User: The target is an N-acetyltransferase domain-containing protein.

Target sequence: MSLQLLRASDLDLPYARDLTRKGMLRYYCDFDLLWQDEAFDQGWGWREQWRVMDDDRRVGFCSLSQDMRALYIRELHISEEFQGQGVGTWVLRELNTWAGQRRLPWMRLTVFKTNPARQLYLREGFREEGEEECFIRMQRNVR

Starting minibinder: MPRRHVTVPVLPAGDARPGAVLKTRDYVVEVLSVDDGYSARARLYRPDDPDDPVDVRVLDGAA

The two are predicted to dock like this:
Amino acid sequence: MSLQLLRASDLDLPYARDLTRKGMLRYYCDFDLLWQDEAFDQGWGWREQWRVMDDDRRVGFCSLSQDMRALYIRELHISEEFQGQGVGTWVLRELNTWAGQRRLPWMRLTVFKTNPARQLYLREGFREEGEEECFIRMQRNVR
Amino acid sequence: MPRRHVTVPVLPAGDARPGAVLKTRDYVVEVLSVDDGYSARARLYRPDDPDDPVDVRVLDGAA
């Protein structure tokens, strides 16, 4: 496996939207949240979008933003075919390096409280900092 | 039905500015203030009924 993060373009938007909807729609339904493709698409340009590549294969994407204190991981989705292979772990560790290069002290994210990905974030050093509605806020120190 | 807060998890709350607008065919969300890197306050209303807004919390998408 030869993983890279490469800058996404608008050509990646349909992939990212469909992957996010497939992975998250159950939580939207469980918590009476409205999923709209149009809302995802309008927000696409507001964030740093990165595709996860294994050689020439697109295996996922992540969506980032930042403030003065933190790198925020807004989306992190791995295609079903490539799940369970340590790709998510690799991405989180790569993003820690990026946050350090940007001189940001924290990485932060929000996760649905019922999403098993919560355990991945705990293993990778995130702590739960609070719960709001159906979401848990998590952060870790950049190392 | 009484008005209440709703959560819209796909709007990038931490990157929004006051006055930012998300429009769909069903709803308009206007950002009023950004609370922190996780959330913002906004008005939500139907495009054909802008005089009946509700307060919403806008939360970023979940990882």
């Amino acid at each position: 496996m030869s993983l890279q993060l490469l800058r996404a373009s608008d050509l990646d938007l349909p992939y990212a939207r469909d992957l996010t909807r497939k992975g998250m729609l159950r939580y939207y339904c469980d918590f009476d949240l409205l999923w709209q493709d149009e809302a995802f698409d309008q927000g696409w340009g507001w964030r740093e979008q990165w595709r996860v590549m294994d050689d020439d294969r697109r295996v996922g994407f992540c969506s980032l933003s930042q403030d003065m204190r933190a790198l925020y991981i807004r989306e992190l989705h791995i295609s079903e075919e490539f799940q369970g292979q340590g790709v998510g772990t690799w991405v989180l560790r790569e993003l820690n390096t990026w946050a350090g290069q940007r001189r940001l002290p924290w990485m932060r994210l929000t996760v649905f409280k019922t999403n098993p990905a919560r355990q991945l974030y705990l293993r990778e050093g995130f702590r739960e900092e609070g719960e709001e509605e159906c979401f848990i806020r998590m952060q870790r120190n950049v190392r | 039905m009484p008005r209440r807060h709703v959560t819209v998890p796909v709007l990038p709350a931490g990157d929004a500015r006051p006055g930012a607008v998300l429009k769909t065919r069903d709803y308009v969300v206007e950002v009023l203030s950004v609370d922190d890197g996780y959330s913002a306050r906004a008005r939500l209303y139907r495009p054909d009924d802008p005089d009946d807004p509700v307060d919403v919390r806008v939360l970023d998408g979940a990882a």

Model: Every structure and binding effect discussed here is inferred by computation, not measured.

User: What happens with the binder swaps p.Lys23Ala and p.Asp60Gly?

Model: Predicted binding is about the same, so the starting design remains the running best. Binder position 23 keeps its hydrogen bond to target Gln42, which uses the backbone. Gly60 gives up the aspartate's salt bridges to target Arg47 and Arg74, suggesting that these add little net stability.

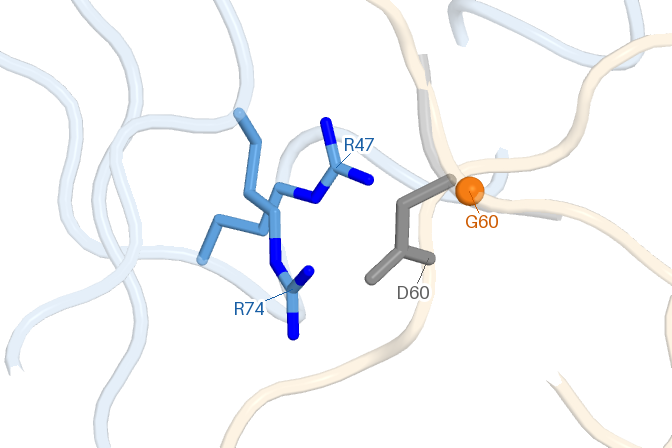
The p.Asp60Gly swap beside target Arg47 and Arg74, with the old side chain gray, the new one orange and target residues blue. Dashes in these pictures mark polar contacts in a single prediction; only those that persist from model to model count as bonds in the text.

User: What about p.Val29Pro with p.Ser39Ala?

Model: This variant is predicted to bind worse. Binder Val29 has no steady target contact and Ser39 only grazes target Arg137; after the swaps, the binder cannot be placed reliably. Proline lacks a backbone hydrogen bond donor and may disrupt the strand at position 29, though its effect is not isolated.

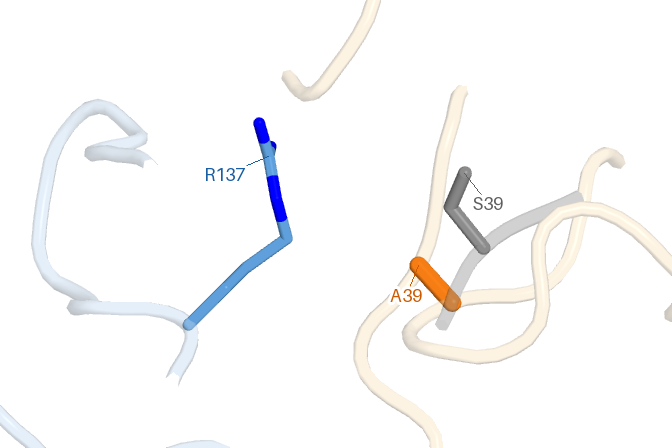
The p.Ser39Ala swap beside target Arg137.

User: And p.Pro12Tyr with p.Ala62Tyr?

Model: The pair is predicted to destabilize the complex. Binder Pro12 rests against target Gly43 and Trp46, whereas Tyr12 only brushes Arg47. Binder Tyr62 keeps target Phe112 but exchanges Val111 and Phe135 for Met24, Tyr28 and Glu75. Either ring may be too bulky for its original loop site.

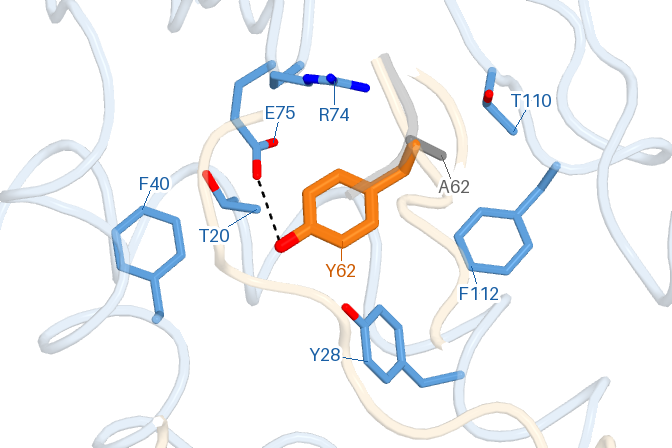
The p.Ala62Tyr swap among target Tyr28, Glu75, Phe112 and their neighbors.

User: How do p.Asp26Met and p.Ala62Thr fare?

Model: They leave predicted stability essentially unchanged. Binder Met26 replaces a hydrogen bond to target Gln36 with packing. Thr62 stays against target Phe112 and Phe135 and forms a backbone hydrogen bond with Arg74, so a modest increase in size seems tolerable.

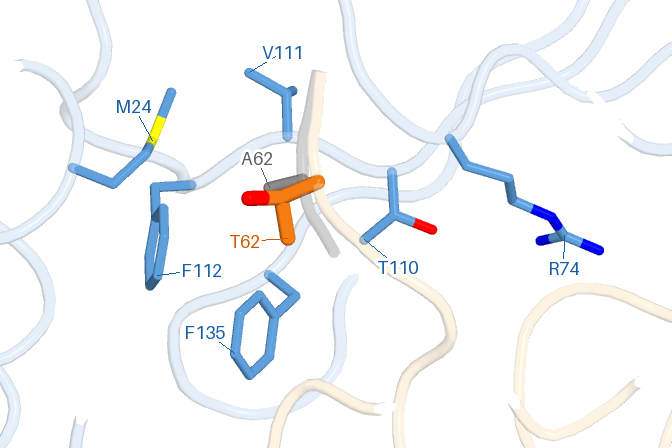
The p.Ala62Thr swap near target Arg74, Thr110, Phe112 and Phe135.

User: What do p.Thr7Arg and p.Pro12Gln do?

Model: The variant is predicted to bind about as well as the running best. Binder Arg7 trades packing against target Leu33 for a salt bridge with Asp32. Binder position 12 moves from target Gly43 and Trp46 to Trp35 and Phe40. The gains may offset the losses.

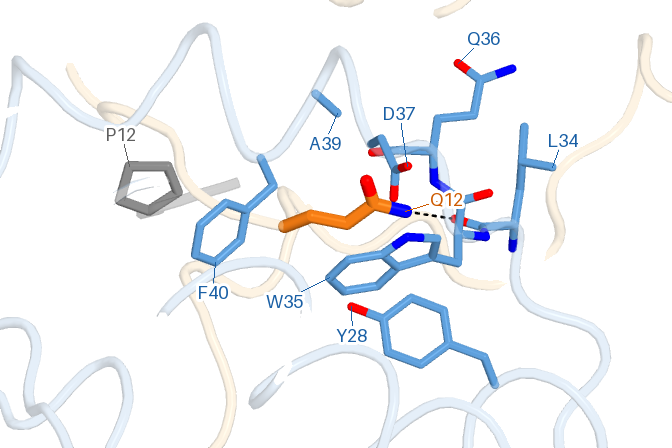
The p.Pro12Gln swap near target Trp35 and Phe40, with the old binder overlaid on the new pose.

User: How about p.Leu22Thr with p.Ala63Tyr?

Model: These are predicted to destabilize the complex severely. Binder Leu22 normally lies against target Ala39 and Gln42, while Ala63 touches target Ile73 and shares a backbone hydrogen bond with Thr110. No reliable arrangement emerges for the variant. Crowding by the terminal tyrosine is plausible, but Thr22 could also contribute.

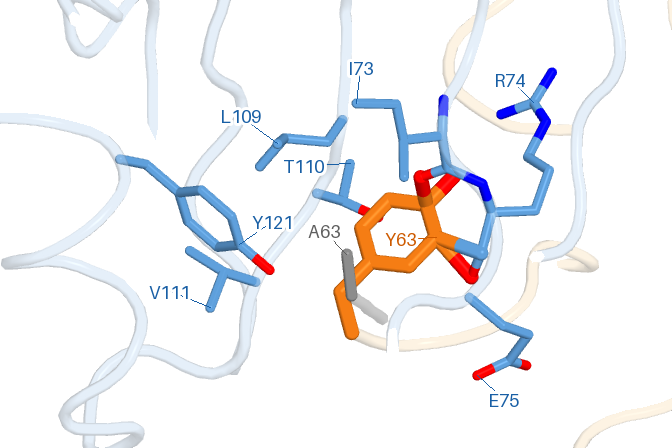
The p.Ala63Tyr swap with target Ile73, Thr110, Tyr121 and surrounding residues.

User: What does p.Asp60Gln do alone?

Model: Predicted binding hardly changes. Binder Gln60 loses the salt bridges to target Arg47 and Arg74 but still leans on Arg74. Elsewhere, binder Tyr38 and Ser39 gain hydrogen bonds to the target. As with glycine here, the negative charge appears dispensable.

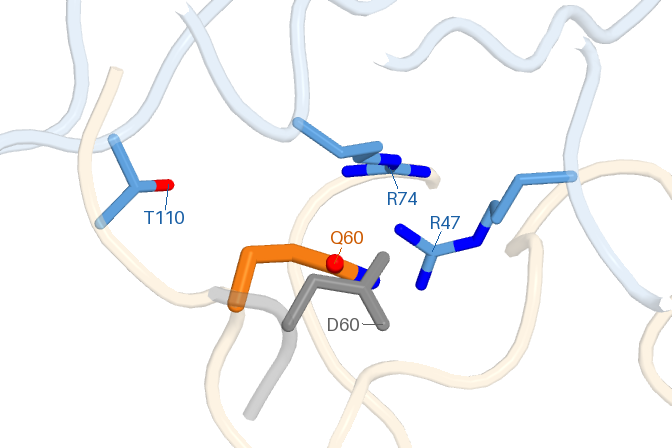
The p.Asp60Gln swap beside target Arg47, Arg74 and Thr110.

User: And p.Gly19Glu with p.Leu22Val?

Model: No appreciable change in stability is predicted. Binder position 19 has no lasting target contact with either residue. Val22 keeps target Ala39 and exchanges Gln42 for Trp46, so a shorter hydrophobic side chain seems adequate on this strand.

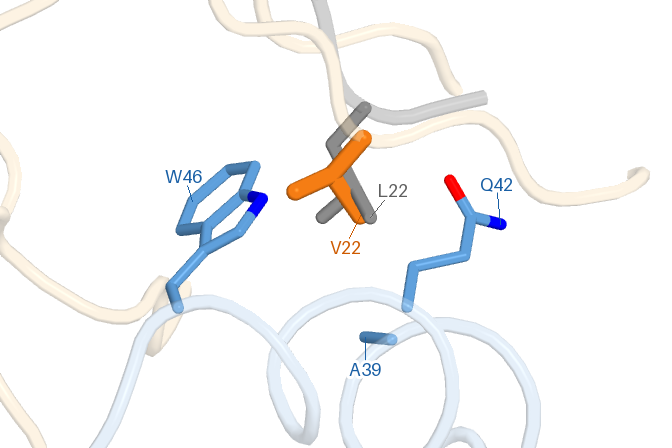
The p.Leu22Val swap beside target Ala39, Gln42 and Trp46.

User: What comes of p.Tyr38Arg with p.Ala63Ser?

Model: The variant is predicted to bind far worse. Binder Tyr38 normally sits against target Tyr72, Arg108 and Arg137, where another arginine could be repelled. Ser63 adds a polar group where alanine meets target Ile73. Either might hurt, but the variant's placement is too uncertain to assign new contacts.

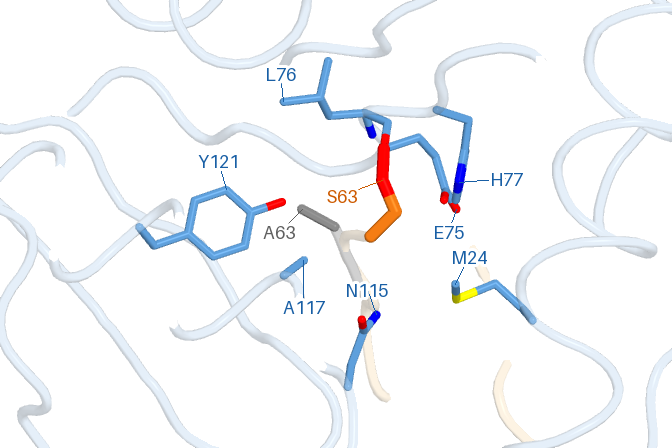
The p.Ala63Ser swap with target Glu75, Leu76, Asn115 and Tyr121.

User: How do p.Val10Ile and p.Ala62Ser compare?

Model: Their predicted binding is level with the running best. Binder Ile10 touches target Tyr28 just as valine does. Ser62 stays against target Phe112 and Phe135 and hydrogen-bonds to the backbone of Thr110 and Phe112. Those bonds may only repay the cost of removing water from the hydroxyl.

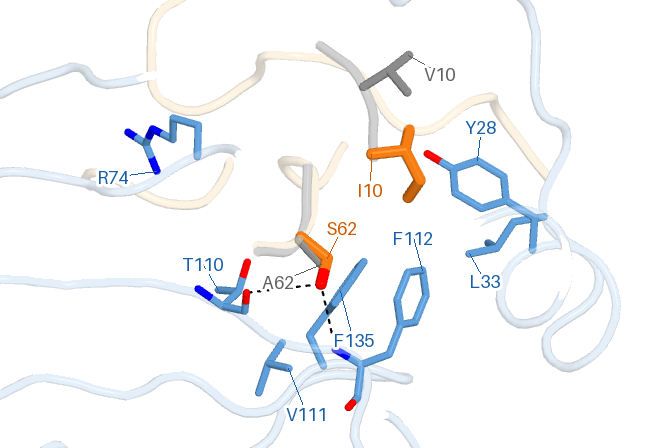
The p.Ala62Ser and p.Val10Ile swaps with target Tyr28, Thr110, Phe112 and Phe135.

User: What about p.Leu11Phe with p.Leu22His?

Model: The complex is predicted to be about equally stable. Binder position 11 loosens its contact with target Trp46, and position 22 loses target Ala39 and Gln42. Neither leucine seems essential, although new hydrogen bonds from binder Tyr38 and Ser39 may compensate.

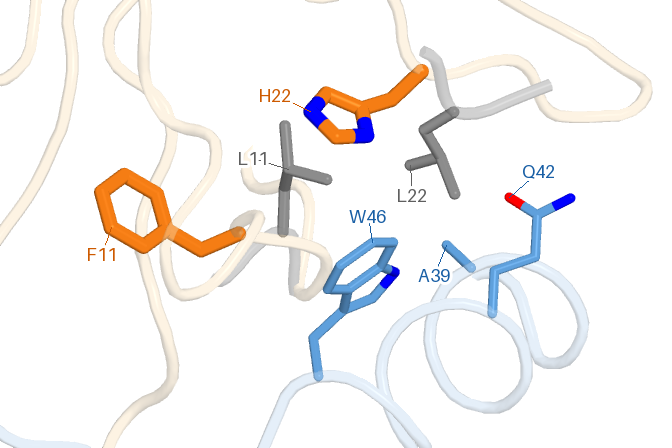
The p.Leu22His and p.Leu11Phe swaps with target Ala39, Gln42 and Trp46.

User: What is the effect of p.Val10Pro?

Model: It is predicted to stabilize the complex, and this variant becomes the running best. Binder Val10 touches target Tyr28, while Pro10 settles against target Trp35, Ala39 and Phe40. Proline restricts the backbone and often packs well against aromatic rings, so it may help the loop fit this nonpolar patch.

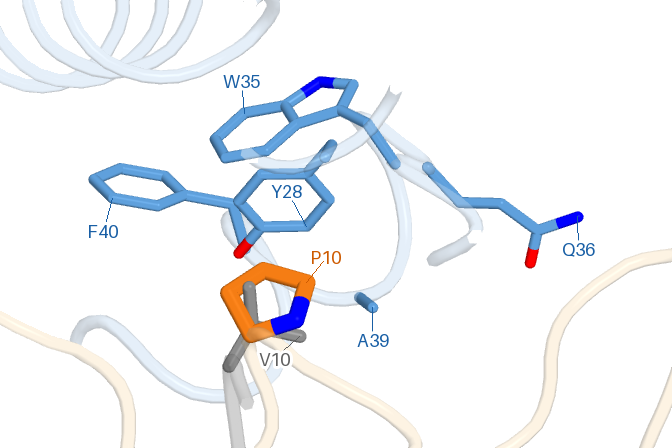
The p.Val10Pro swap among target Tyr28, Trp35, Ala39 and Phe40.

User: With Pro10 in place, what do p.Arg17Pro and p.Thr24Tyr do?

Model: The variant is predicted to bind better, and both swaps join the running best. Binder Arg17 has no steady partner, but Pro17 lies against target Trp46. Tyr24 loses threonine's hydrogen bond to target Gln36 and only skims that residue. Binder Pro12 and Asp15 also gain packing, which points toward a better seated loop, though neither swap is tested alone.

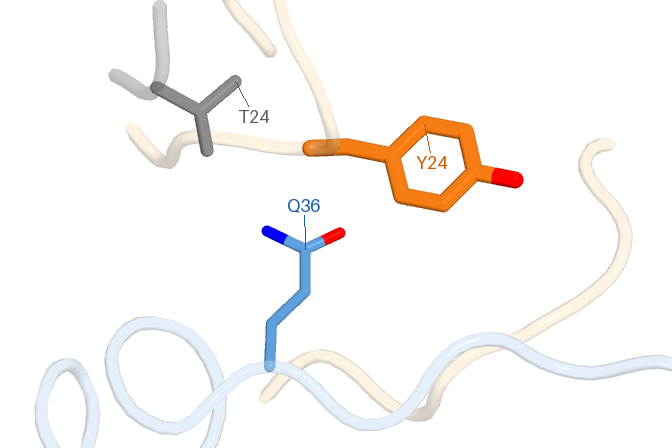
The p.Thr24Tyr swap beside target Gln36, with the old binder overlaid on the new pose.

User: And p.Lys23Glu with p.Asp36Asn?

Model: This pair is predicted to destabilize the complex greatly. In the running best, binder Lys23 forms a salt bridge with target Glu38, and binder Asp36 with target Arg137. Both bridges disappear, although the backbone bond to target Gln42 survives. Binder Glu23 may also be repelled by its formerly complementary neighbor.

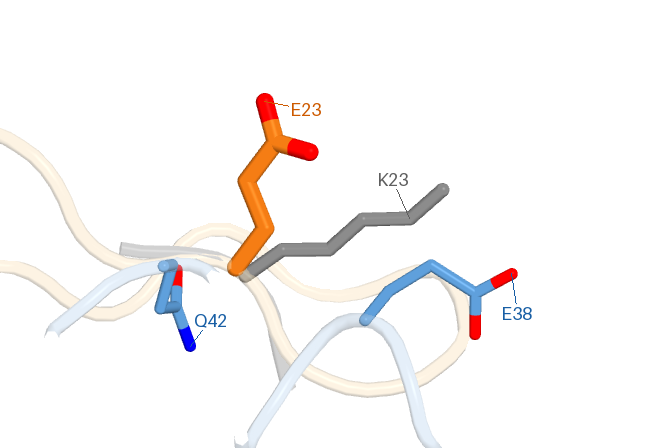
The p.Lys23Glu swap beside target Glu38 and Gln42.

User: What if p.Asp36Asn comes with p.Arg57Met?

Model: That variant is also predicted to bind far worse. Binder Asn36 exchanges the bridge to target Arg137 for backbone hydrogen bonds to Tyr72 and Arg108. Binder Met57 cannot maintain arginine's bridge to target Glu132. The shared swap makes Asn36 a suspect, but each variant removes another charge pair too.

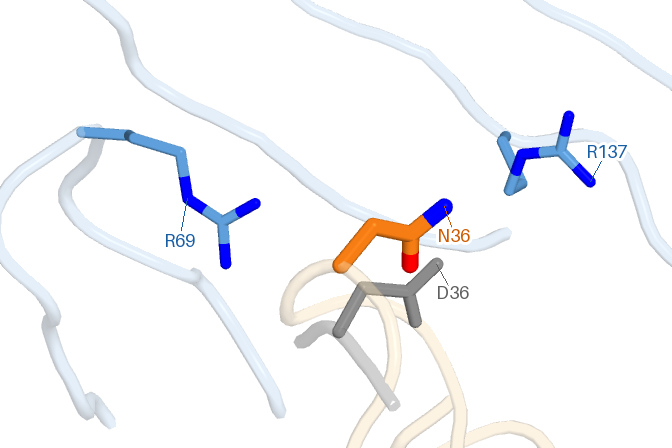
The p.Asp36Asn swap with target Arg69 and Arg137.

User: How do p.Pro12Leu and p.Ala20Leu fare?

Model: Much worse binding is predicted. Binder Pro12 fits against target Gln42, Gly43 and Trp46, whereas Leu12 holds no steady contact. Leu20 meets target Trp46 more fully than alanine does, apparently without making up for that loss.

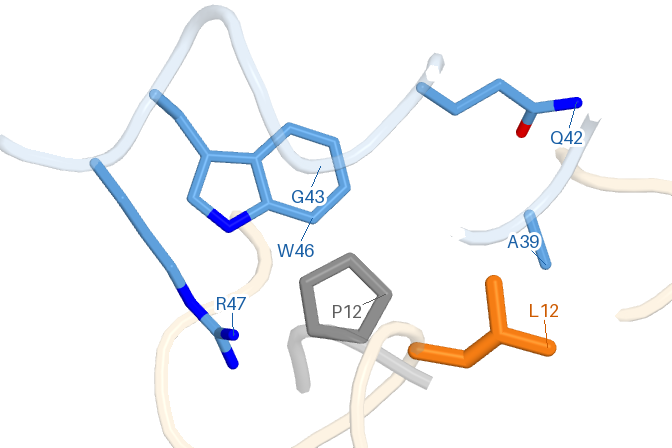
The p.Pro12Leu swap near target Gln42, Gly43 and Trp46.

User: What about p.Leu11Gln with p.Gly61Tyr?

Model: They are predicted to destabilize the complex. Binder position 11 touches the target only lightly either way. Gly61 grazes target Thr110 and Phe135, while Tyr61 reaches target Glu75. Binder Pro12 and Lys23 both lose contact with target Gln42, so accommodating the ring may shift the binder, though the cause is unclear.

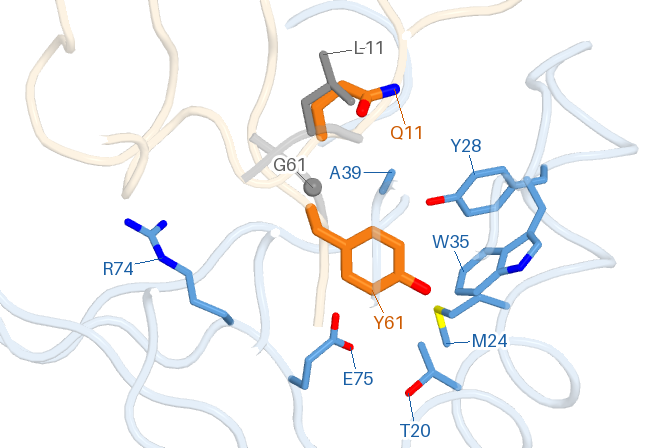
The p.Gly61Tyr and p.Leu11Gln swaps with target Tyr28, Ala39, Arg74 and Glu75.

User: What happens with p.Pro10Ala and p.Tyr24Leu?

Model: This variant is predicted to bind better and becomes the running best. Binder Pro10, by now against target Tyr28 and Phe135, gives way to an alanine that keeps Tyr28, while binder Pro9 takes over the Phe135 contact. Where Tyr24 only skims target Gln36, Leu24 nestles against target Gln36, Glu38 and Ala39. Closer packing may explain the pair's gain, which comes despite losing the bridge from binder Asp36 to target Arg137.

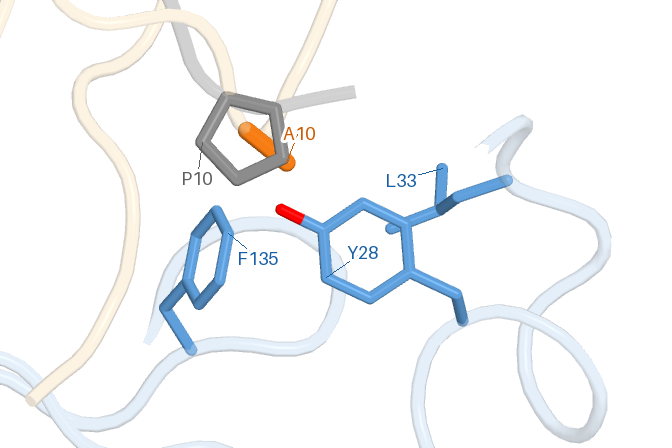
The p.Pro10Ala swap near target Tyr28, Leu33 and Phe135.

User: And p.Pro12Val with p.Pro17Trp?

Model: These are predicted to destabilize the complex sharply. Binder position 12 leaves target Ala39, Gly43 and Trp46 for Arg74. Trp17 still meets target Trp46, but binder Pro9 loses target Leu33 and Phe135. Replacing both prolines may remove the loop shape that supports those contacts.

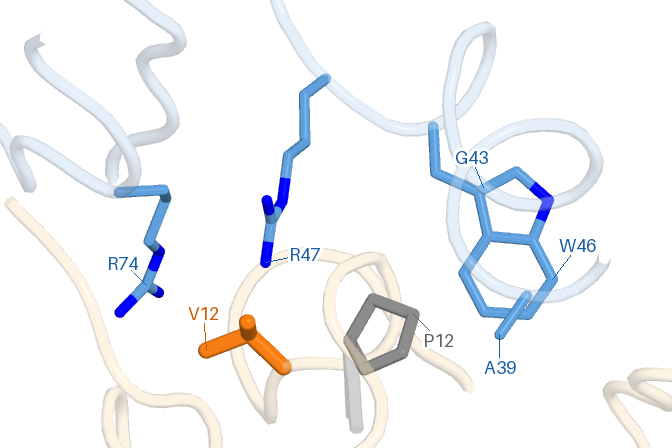
The p.Pro12Val swap with target Ala39, Gly43, Trp46 and Arg74.

User: Which design is best overall?

Model: The one carrying p.Val10Ala, p.Arg17Pro and p.Thr24Leu relative to the start. It is predicted to bind far better than the starting design, with a confidently modelled interface.

Final sequence: MPRRHVTVPALPAGDAPPGAVLKLRDYVVEVLSVDDGYSARARLYRPDDPDDPVDVRVLDGAA

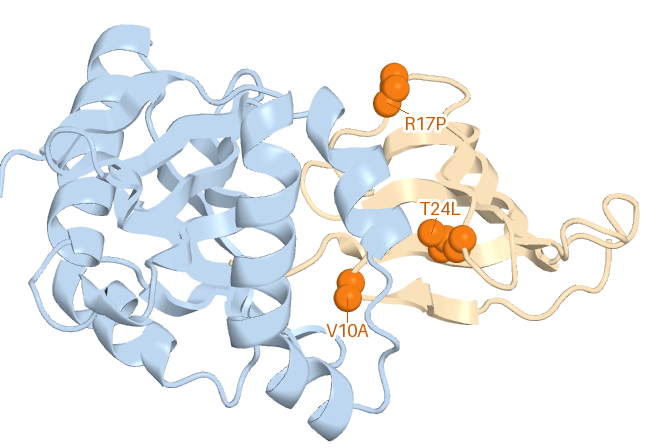
The whole final complex, with the target pale blue, the binder pale orange and side chains that differ from the start as orange spheres.

User: What does this target want from a binder?

Model: The predictions favor compact nonpolar residues around target Trp46, supplied by binder Pro12, Ala16, Pro17 and Ala20. They also favor binder Ala10 against target Tyr28 together with binder Leu24 against target Gln36, Glu38 and Ala39. At the binder's tail, small residues suit the site: alanine, serine or threonine at 62 beside target Phe112 and Phe135, and alanine at 63, whose backbone bonds to target Thr110. The best design also keeps the aromatic Tyr38 against target Tyr72, Arg108 and Arg137, and the positive Arg57 opposite target Glu132. Binder position 60 is more forgiving and needs no charge.

The predictions disfavor tyrosine at binder positions 61 to 63, Arg38 combined with Ser63, Asn36 combined with Glu23 or Met57, and possibly proline in the strand at 29. Replacing Pro12 is risky, since only the glutamine variant holds level. These warnings all come from paired swaps, so they apply more firmly to the combinations than to any one residue.